# Fitting a nanobody to a glyoxalase-family protein

How does one binder satisfy a surface where acidic and basic side chains sit beside oily ones? Covering hydrophobic groups is usually rewarding, but burying a charge without a partner is costly. That is the problem posed by this site on a glyoxalase/fosfomycin resistance/dioxygenase domain-containing protein from a Chloroflexia bacterium. All structures and binding effects here are computed, not measured, and may be mistaken.

Target: MKQFHHIGLPAENQETPIDGEFWVEGGKLWLTNPDHHPQRVEWLRYAPGHDRDPRFRDHPHICYEVDDIHTAVEGKTIVRPIGDMGDPPFALAAFTGEDGILVEYIQVTGKRRWFDAPLEG

Starting nanobody: EVKLVESGGGLVQPGGSLRLSCAASGSKFKLDAMGWYRQTPGKQRDLVADITRSGYTFYGDSVKGRFTISRDNTKNTVYLQMNSLKPEDTAVYYCYGDRFLSPLYWGQGTQVTVSS

Computed backbone of the complex, before any changes:
């Protein structure tokens, strides 16, 4: 099933730290945890001099949690193919372009729910 | 800094097989996904197959059952075993690598030609 997970928003000020942000080395950016935001916002603040894809840097995205990411992306325009999230991985993720909107799908593969959660044995 | 080097392309008859390889160098981190797109002249690149660091695989419908993707994380290398090749598989095959929220890294491409 498809369930709303978060709205990803580029930070309004890319030079000012956001309360609750944490570094994600794989993406060279600071993120926040949508569980700690009443509207489930994930803020994205990119490091200076990054080479991140402007499609993600400059645009909001809507993220859905799904049971089967393969089925979710089937037939859609792929912006980012299915890849692991996190190190170690806790989910699979992909981005599509749908009606001019950047859409993310995630399929959680473990107990860890977000990048900032402690690793559990 | 990340460089992708493809090998294994060539000319093969219909029904034949080829094995493509792609090694990533210059990366201090394992890529979150690696895979292959292919392109015929005048068309956009089509996703052929990808494999994540954790081993999840995805195949395009036209190659499912005939192609097998695999990955050696210690060498940061992806392989594509292409069996039962058809003339429609003729294309330039591009290796790609993905790191979370970065632009895709692309190889230079290797030609695969399936012809009698």
């Amino acid at each position: 099933m498809k369930q709303f997970h978060h709205i990803g928003l580029p930070a309004e000020n890319q030079e000012t730290p956001i309360d609750g942000e944490f570094w994600v080395e794989g993406g060279k950016l600071w993120l926040t945890n949508p569980d700690h935001h009443p509207q489930r916002v994930e803020w994205l603040r990119y490091a200076p001099g990054h080479d991140r894809d402007p499609r993600f840097r400059d645009h909001p995205h809507i993220c859905y949690e799904v049971d089967d990411i393969h089925t979710a992306v089937e037939g859609k325009t792929i912006v980012r193919p299915i890849g692991d999230m996190g190190d170690p991985p806790f989910a699979l993720a992909a981005f599509t372009g749908e009606d001019g909107i950047l859409v993310e799908y995630i399929q959680v593969t473990g107990k860890r729910r977000w990048f900032d959660a402690p690793l559990e044995g | 800094e990340v460089k992708l080097v493809e090998s294994g392309g060539g000319l093969v008859q219909p029904g034949g097989s080829l094995r493509l390889s792609c090694a990533a160098s210059g990366s201090k981190f394992k890529l979150d996904a690696m895979g292959w797109y292919r392109q015929t002249p005048g068309k956009q690149r089509d996703l052929v197959a990808d494999i994540t660091r954790s081993g999840y695989t995805f195949y395009g419908d036209s190659v499912k059952g005939r192609f097998t993707i695999s990955r050696d994380n210690t060498k940061n290398t992806v392989y594509l075993q292409m069996n039962s090749l058809k003339p429609e598989d003729t294309a330039v095959y591009y290796c790609y690598g993905d790191r979370f929220l970065s632009p895709l890294y692309w190889g230079q491409g290797t030609q695969v030609t399936v012809s009698s």

Numbering runs sequentially along each chain, without an antibody scheme. Each trial edits the reference, the best design so far.

## Trial 1: T52E/R53I

With T52E/R53I, affinity will probably fall sharply. In the reference's CDR2 loop, T52 hydrogen-bonds to target D84 and R53 forms a salt bridge with target D87. The variant has no reliable pose, but adding an acid and removing a base plausibly suits this acidic loop poorly.

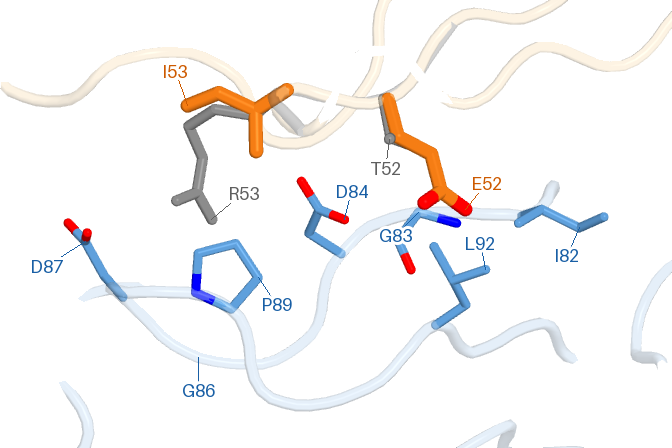
T52E/R53I laid onto the earlier pose near target D84 and D87, with old side chains gray, new ones orange and target residues blue. Here and below, any dashes link polar atoms that lie close in one sampled model; the text goes by what most predictions agree on, which may be fewer bonds.

## Trial 2: R99F/S102G

The R99F/S102G variant gains substantial predicted affinity. In CDR3, R99 hydrogen-bonded to target G26, while S102 made only glancing contact. Now F99 packs against G26, and both new residues hydrogen-bond through their backbones to target R80. Glycine's flexibility may permit this arrangement. The variant becomes the reference.

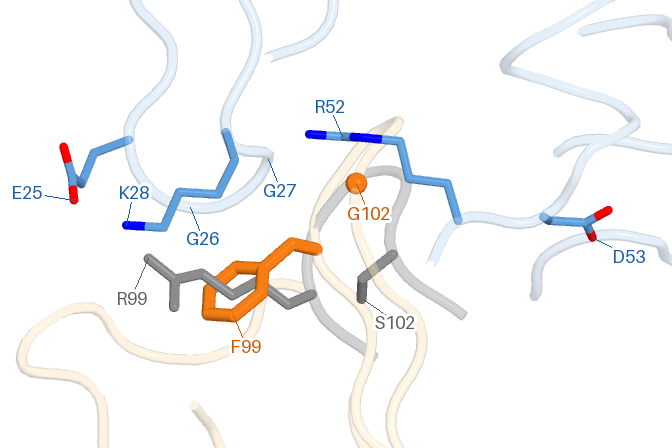
R99F/S102G near target G26, G27, R52 and D53.

## Trial 3: F58V/D98Y/G102R

For this binder, F58V/D98Y/G102R is expected to hinder binding severely. The smaller valine keeps target H70 but loses V73 and I82. Binder Y98 gains backbone partners at the price of aspartate's salt bridge to target R80, and R102 brings positive charge against target K28. The reference stands.

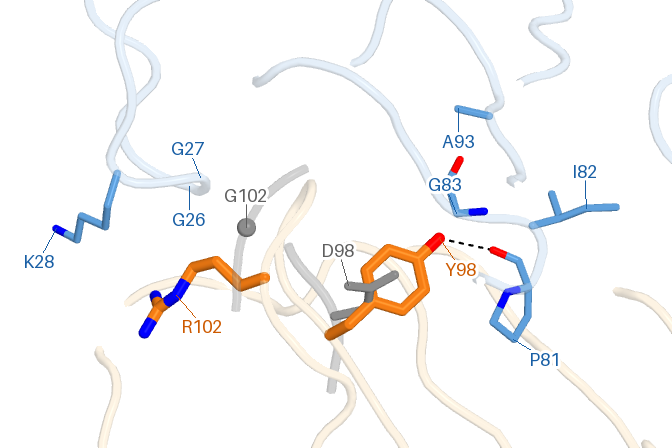
D98Y and G102R near target G27, K28, P81 and G83.

## Trial 4: S54T/F58Y

Modelled binding after S54T/F58Y is far worse than the reference's. Binder S54 hydrogen-bonded to target D84, and F58 lay against target H70, V73 and I82. Both edits look conservative, yet no trustworthy pose emerges, so contacts cannot explain the loss.

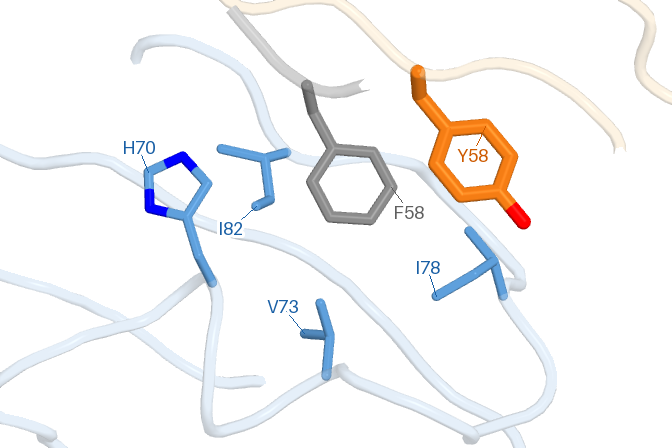
F58Y near target H70, V73, I78 and I82.

## Trial 5: D32S/F58Y/L104E

D32S/F58Y/L104E is predicted to enhance affinity. In CDR1, serine removes a negative charge beside target D84 and hydrogen-bonds to its backbone. Binder Y58 adds packing with target I78. Where leucine only packed against target R80, binder E104 forms salt bridges with R55 and R80, despite target D53 nearby. All three edits carry forward, which casts suspicion on S54T in the previous trial.

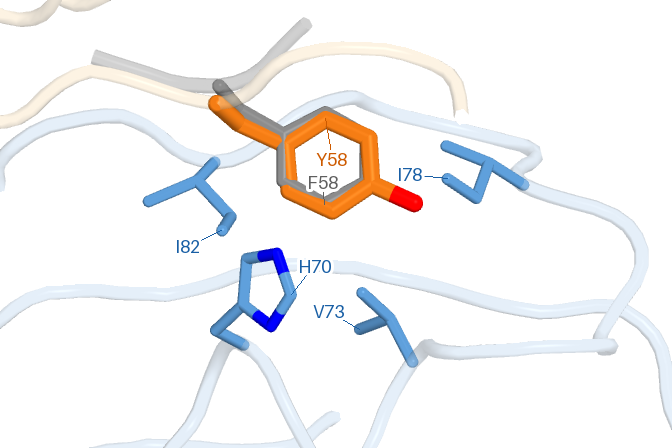
F58Y beside target H70, V73, I78 and I82.

## Trial 6: F99Y/G102S

With F99Y/G102S, affinity will probably decrease. Binder Y99 still touches target G26 but lacks phenylalanine's backbone bond to R80. S102 keeps its own bond to R80, while neighboring L101 loses one to target Y46, suggesting a shifted loop. Neither edit is kept.

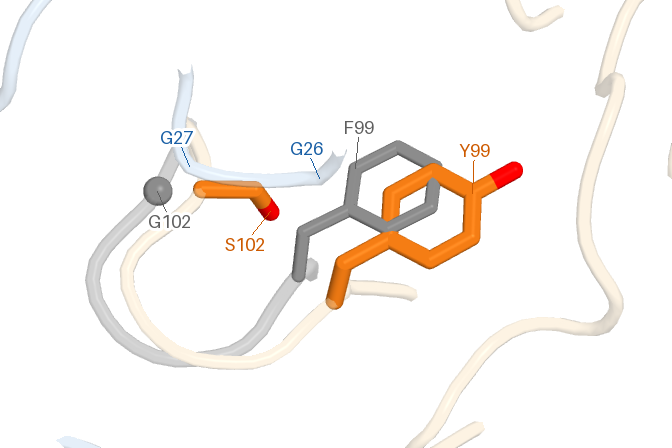
F99Y/G102S near target G26 and G27.

## Trial 7: F29G/T52P/F100Y

The F29G/T52P/F100Y variant gains predicted affinity. Binder Y100 retains phenylalanine's packing with target M85, A93, F95 and F115 and adds a hydrogen bond to target E104, suiting an oily pocket that contains an acid. G29 gives up target E25, and P52 trades threonine's bond to target D84 for packing on L92. Binder K30 and R53 gain salt bridges to target D87. Credit is shared, and this becomes the reference.

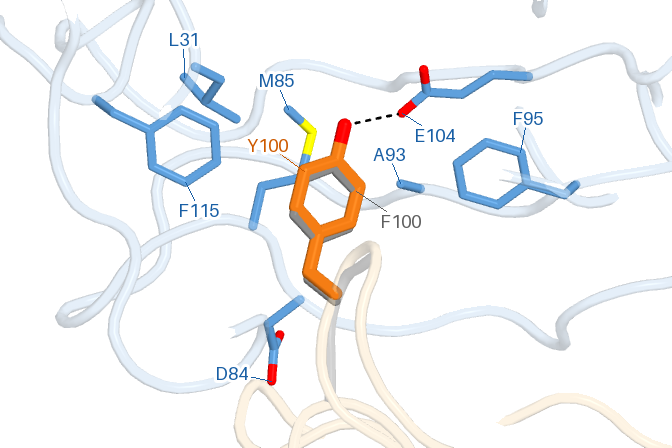
F100Y among target M85, A93, F95, E104 and F115.

## Trial 8: D50T/Y100W/L101F

D50T/Y100W/L101F is expected to hinder binding greatly. Threonine loses aspartate's hydrogen bond to the backbone of target I82. Tryptophan loses target A93, F95 and E104. Binder F101 touches more target residues than leucine but drops the backbone bond to Y46. The larger rings may fit poorly together, and the reference stays.

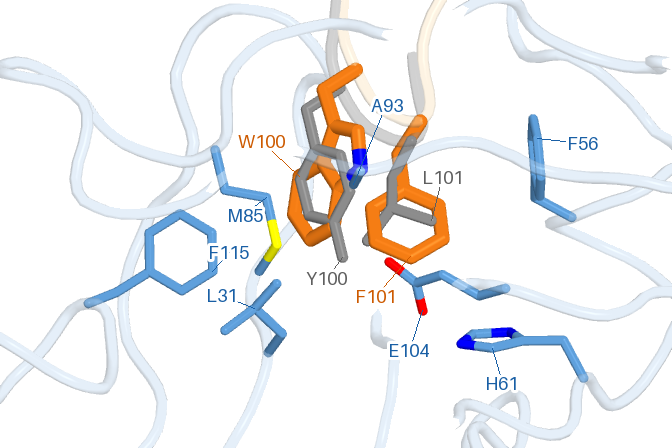
Y100W and L101F near target L31, F56, H61, M85 and E104.

## Trial 9: Y58M/F99Y/Y100M

Computed binding after Y58M/F99Y/Y100M falls below the reference's. Binder M58 loses target H70, while Y99 preserves phenylalanine's contacts. M100 still packs in the pocket but no longer reaches target E104 or F115, so oiliness alone seems a poor substitute for tyrosine.

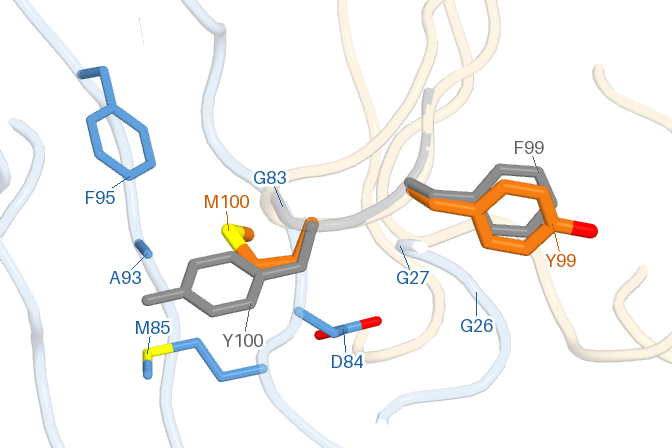
F99Y and Y100M near target G26, M85, A93 and F95.

## Trial 10: P52I/E104Q

P52I/E104Q is predicted to lower affinity steeply. Isoleucine replaces a compact ring that rested on target G83 and L92, and glutamine removes the charge paired with target R55 and R80. With no dependable pose, either edit could be responsible.

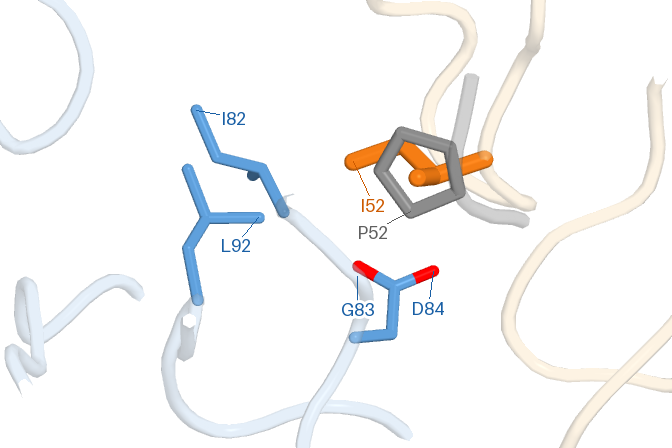
P52I near target G83, D84 and L92.

## Trial 11: R53N/S54Y

With R53N/S54Y, affinity will probably drop. Neutral asparagine hydrogen-bonds to target D84 but cannot replace arginine's salt bridges to D84 and D87. Tyrosine exchanges serine's bonds to D84 for packing on target P89. The acidic loop apparently prefers the reference's partners.

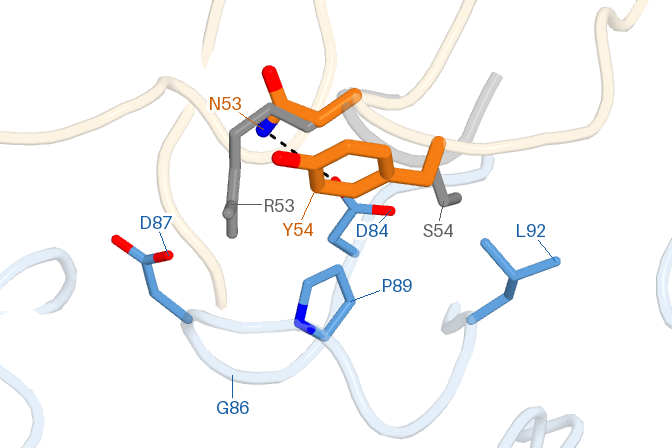
R53N/S54Y near target D84, D87 and P89.

## Trial 12: R53E/F99Y/Y100K

The R53E/F99Y/Y100K variant loses much predicted affinity. Binder E53 turns attraction to target D84 into likely repulsion, and Y99 keeps the existing contacts. Lysine might seem a match for target E104, but it bonds to the backbone of target P81 instead, bringing charge into oily surroundings.

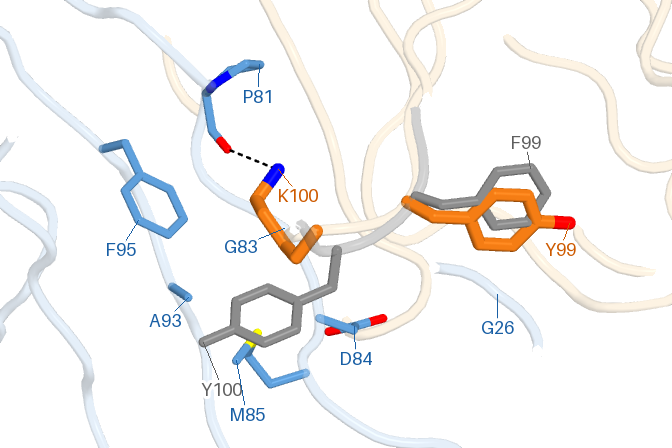
F99Y and Y100K near target G26, P81, M85 and F95.

## Trial 13: F99K/G102W/P103R

For this binder, F99K/G102W/P103R is expected to hinder binding badly. Binder R103 gains a salt bridge to target D51, which proline hardly touched. However, positions 99 and 102 both lose their backbone bonds to target R80, and binder Y100 loses target A93 and F95. The added bulk may unseat CDR3.

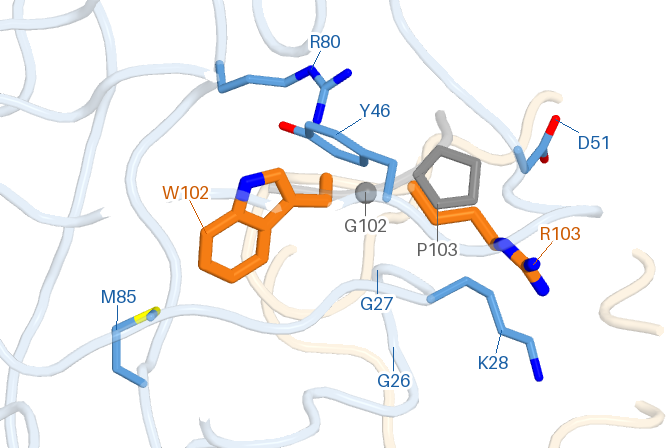
G102W and P103R near target G27, K28, D51 and R80.

## Trial 14: F99L/L101A/G102N

Modelled binding after F99L/L101A/G102N is much weaker than the reference's. Binder L99 and N102 lose the backbone bonds to target R80, which bonds to A101 instead. Alanine also gives up leucine's contacts with target L29, L44 and Y46, probably leaving that pocket underfilled.

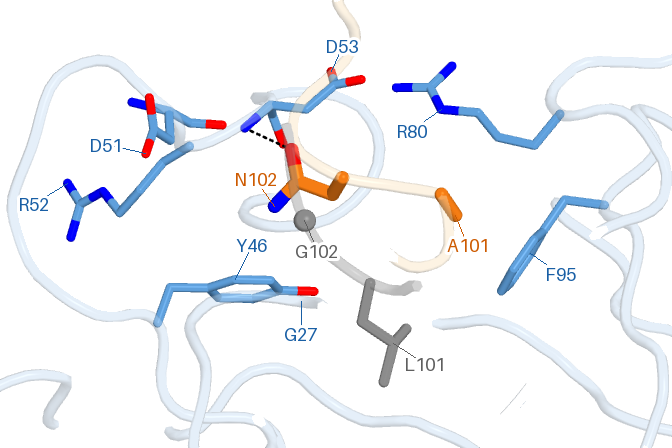
L101A and G102N near target Y46, R80 and F95, with the old binder laid onto the new pose.

## Trial 15: D50E/Y96R/L101N

D50E/Y96R/L101N is predicted to be strongly affinity-lowering. The longer glutamate misses the backbone of target I82. Binder R96 still packs on target P81 but sets a like charge near R80. Polar N101 loses target L44, F95 and Y46, and seems ill suited to leucine's hydrophobic pocket.

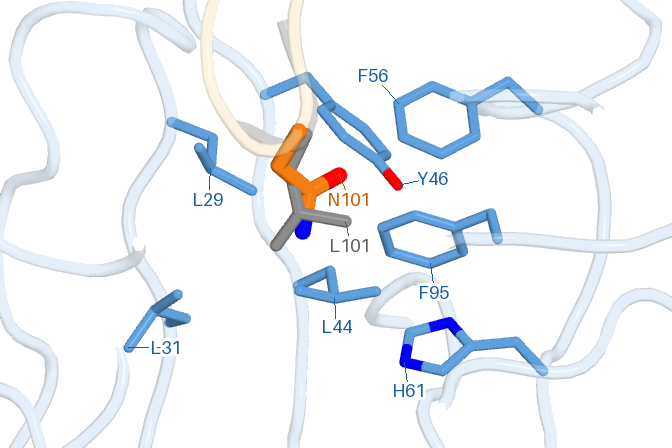
L101N among target L29, L44, Y46, F56 and F95.

## Trial 16: S32G/Y96P/E104T

With S32G/Y96P/E104T, affinity will probably plunge. Binder G32 still bonds to the backbone of target D84, and P96 still touches target P81, though proline may distort its own strand. Threonine offers target R55 a hydrogen bond in place of glutamate's salt bridges to R55 and R80.

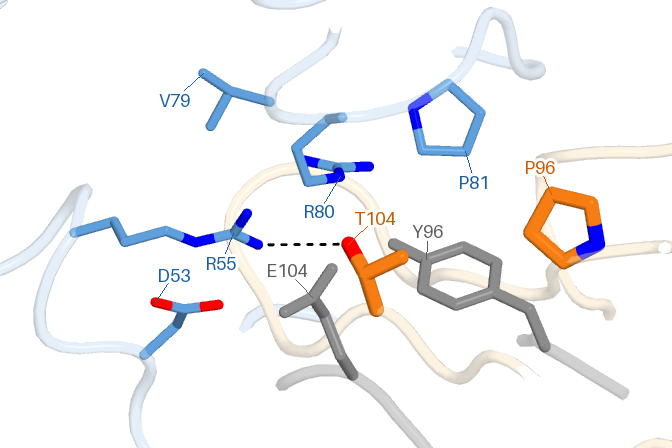
Y96P and E104T near target R55, R80 and P81.

## Trial 17: R53N/L101A/E104D

The R53N/L101A/E104D variant loses predicted affinity. Aspartate preserves glutamate's salt bridges, so the other edits are likelier causes. Binder N53 gives up charge pairing with target D84 and D87, and A101 keeps the backbone bond to target Y46 but none of leucine's packing. The reference is unchanged.

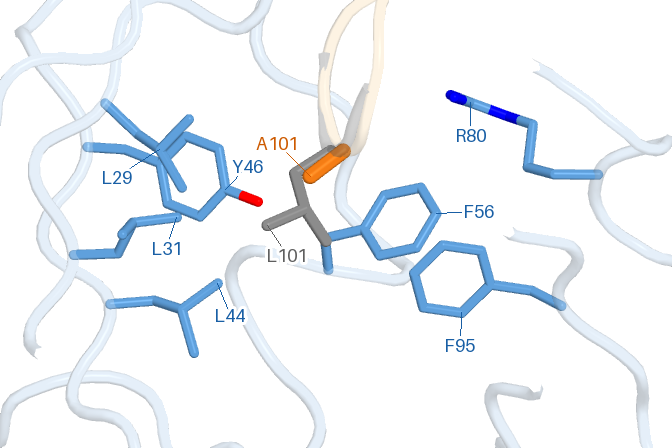
L101A near target L29, L44, Y46, F56 and F95.

## What this target wants

The best design comes from trial 7 and carries F29G/D32S/T52P/F58Y/R99F/F100Y/S102G/L104E. Its interface is modelled confidently, and its predicted binding far exceeds the starting nanobody's.

Final nanobody: EVKLVESGGGLVQPGGSLRLSCAASGSKGKLSAMGWYRQTPGKQRDLVADIPRSGYTYYGDSVKGRFTISRDNTKNTVYLQMNSLKPEDTAVYYCYGDFYLGPEYWGQGTQVTVSS

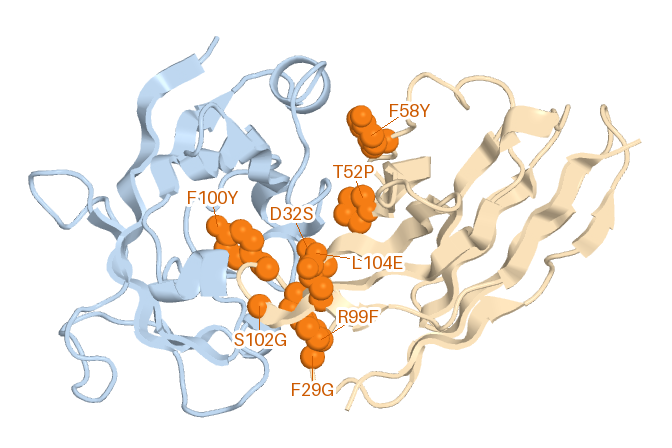
The final complex, with the target pale blue, the binder pale orange and side chains that differ from the start as orange spheres.

Because edits came in groups, preferences at single positions are inferences. In the binder's CDR3, the predictions favor tyrosine at 100, combining hydrophobic packing with a bond to target E104, and leucine at 101, against target L29, L44, F56 and F95. Flanking F99 and G102 present their backbones to target R80, while acids at binder positions 98 and 104 pair with target R80 and, for 104, R55.

Along the target's acidic D84–D87 loop, the predictions favor basic K30 and R53 on the binder, with small hydrogen-bonding serines at 32 and 54. Compact P52, D50 bonded to the backbone of target I82, and aromatic Y58 against target H70, I78 and I82 complete the fit.

The predictions argue against acids facing target D84, added positive charge near target R80, bulk at binder position 102, and shrinking, enlarging or charging the pocket residues at 100 and 101.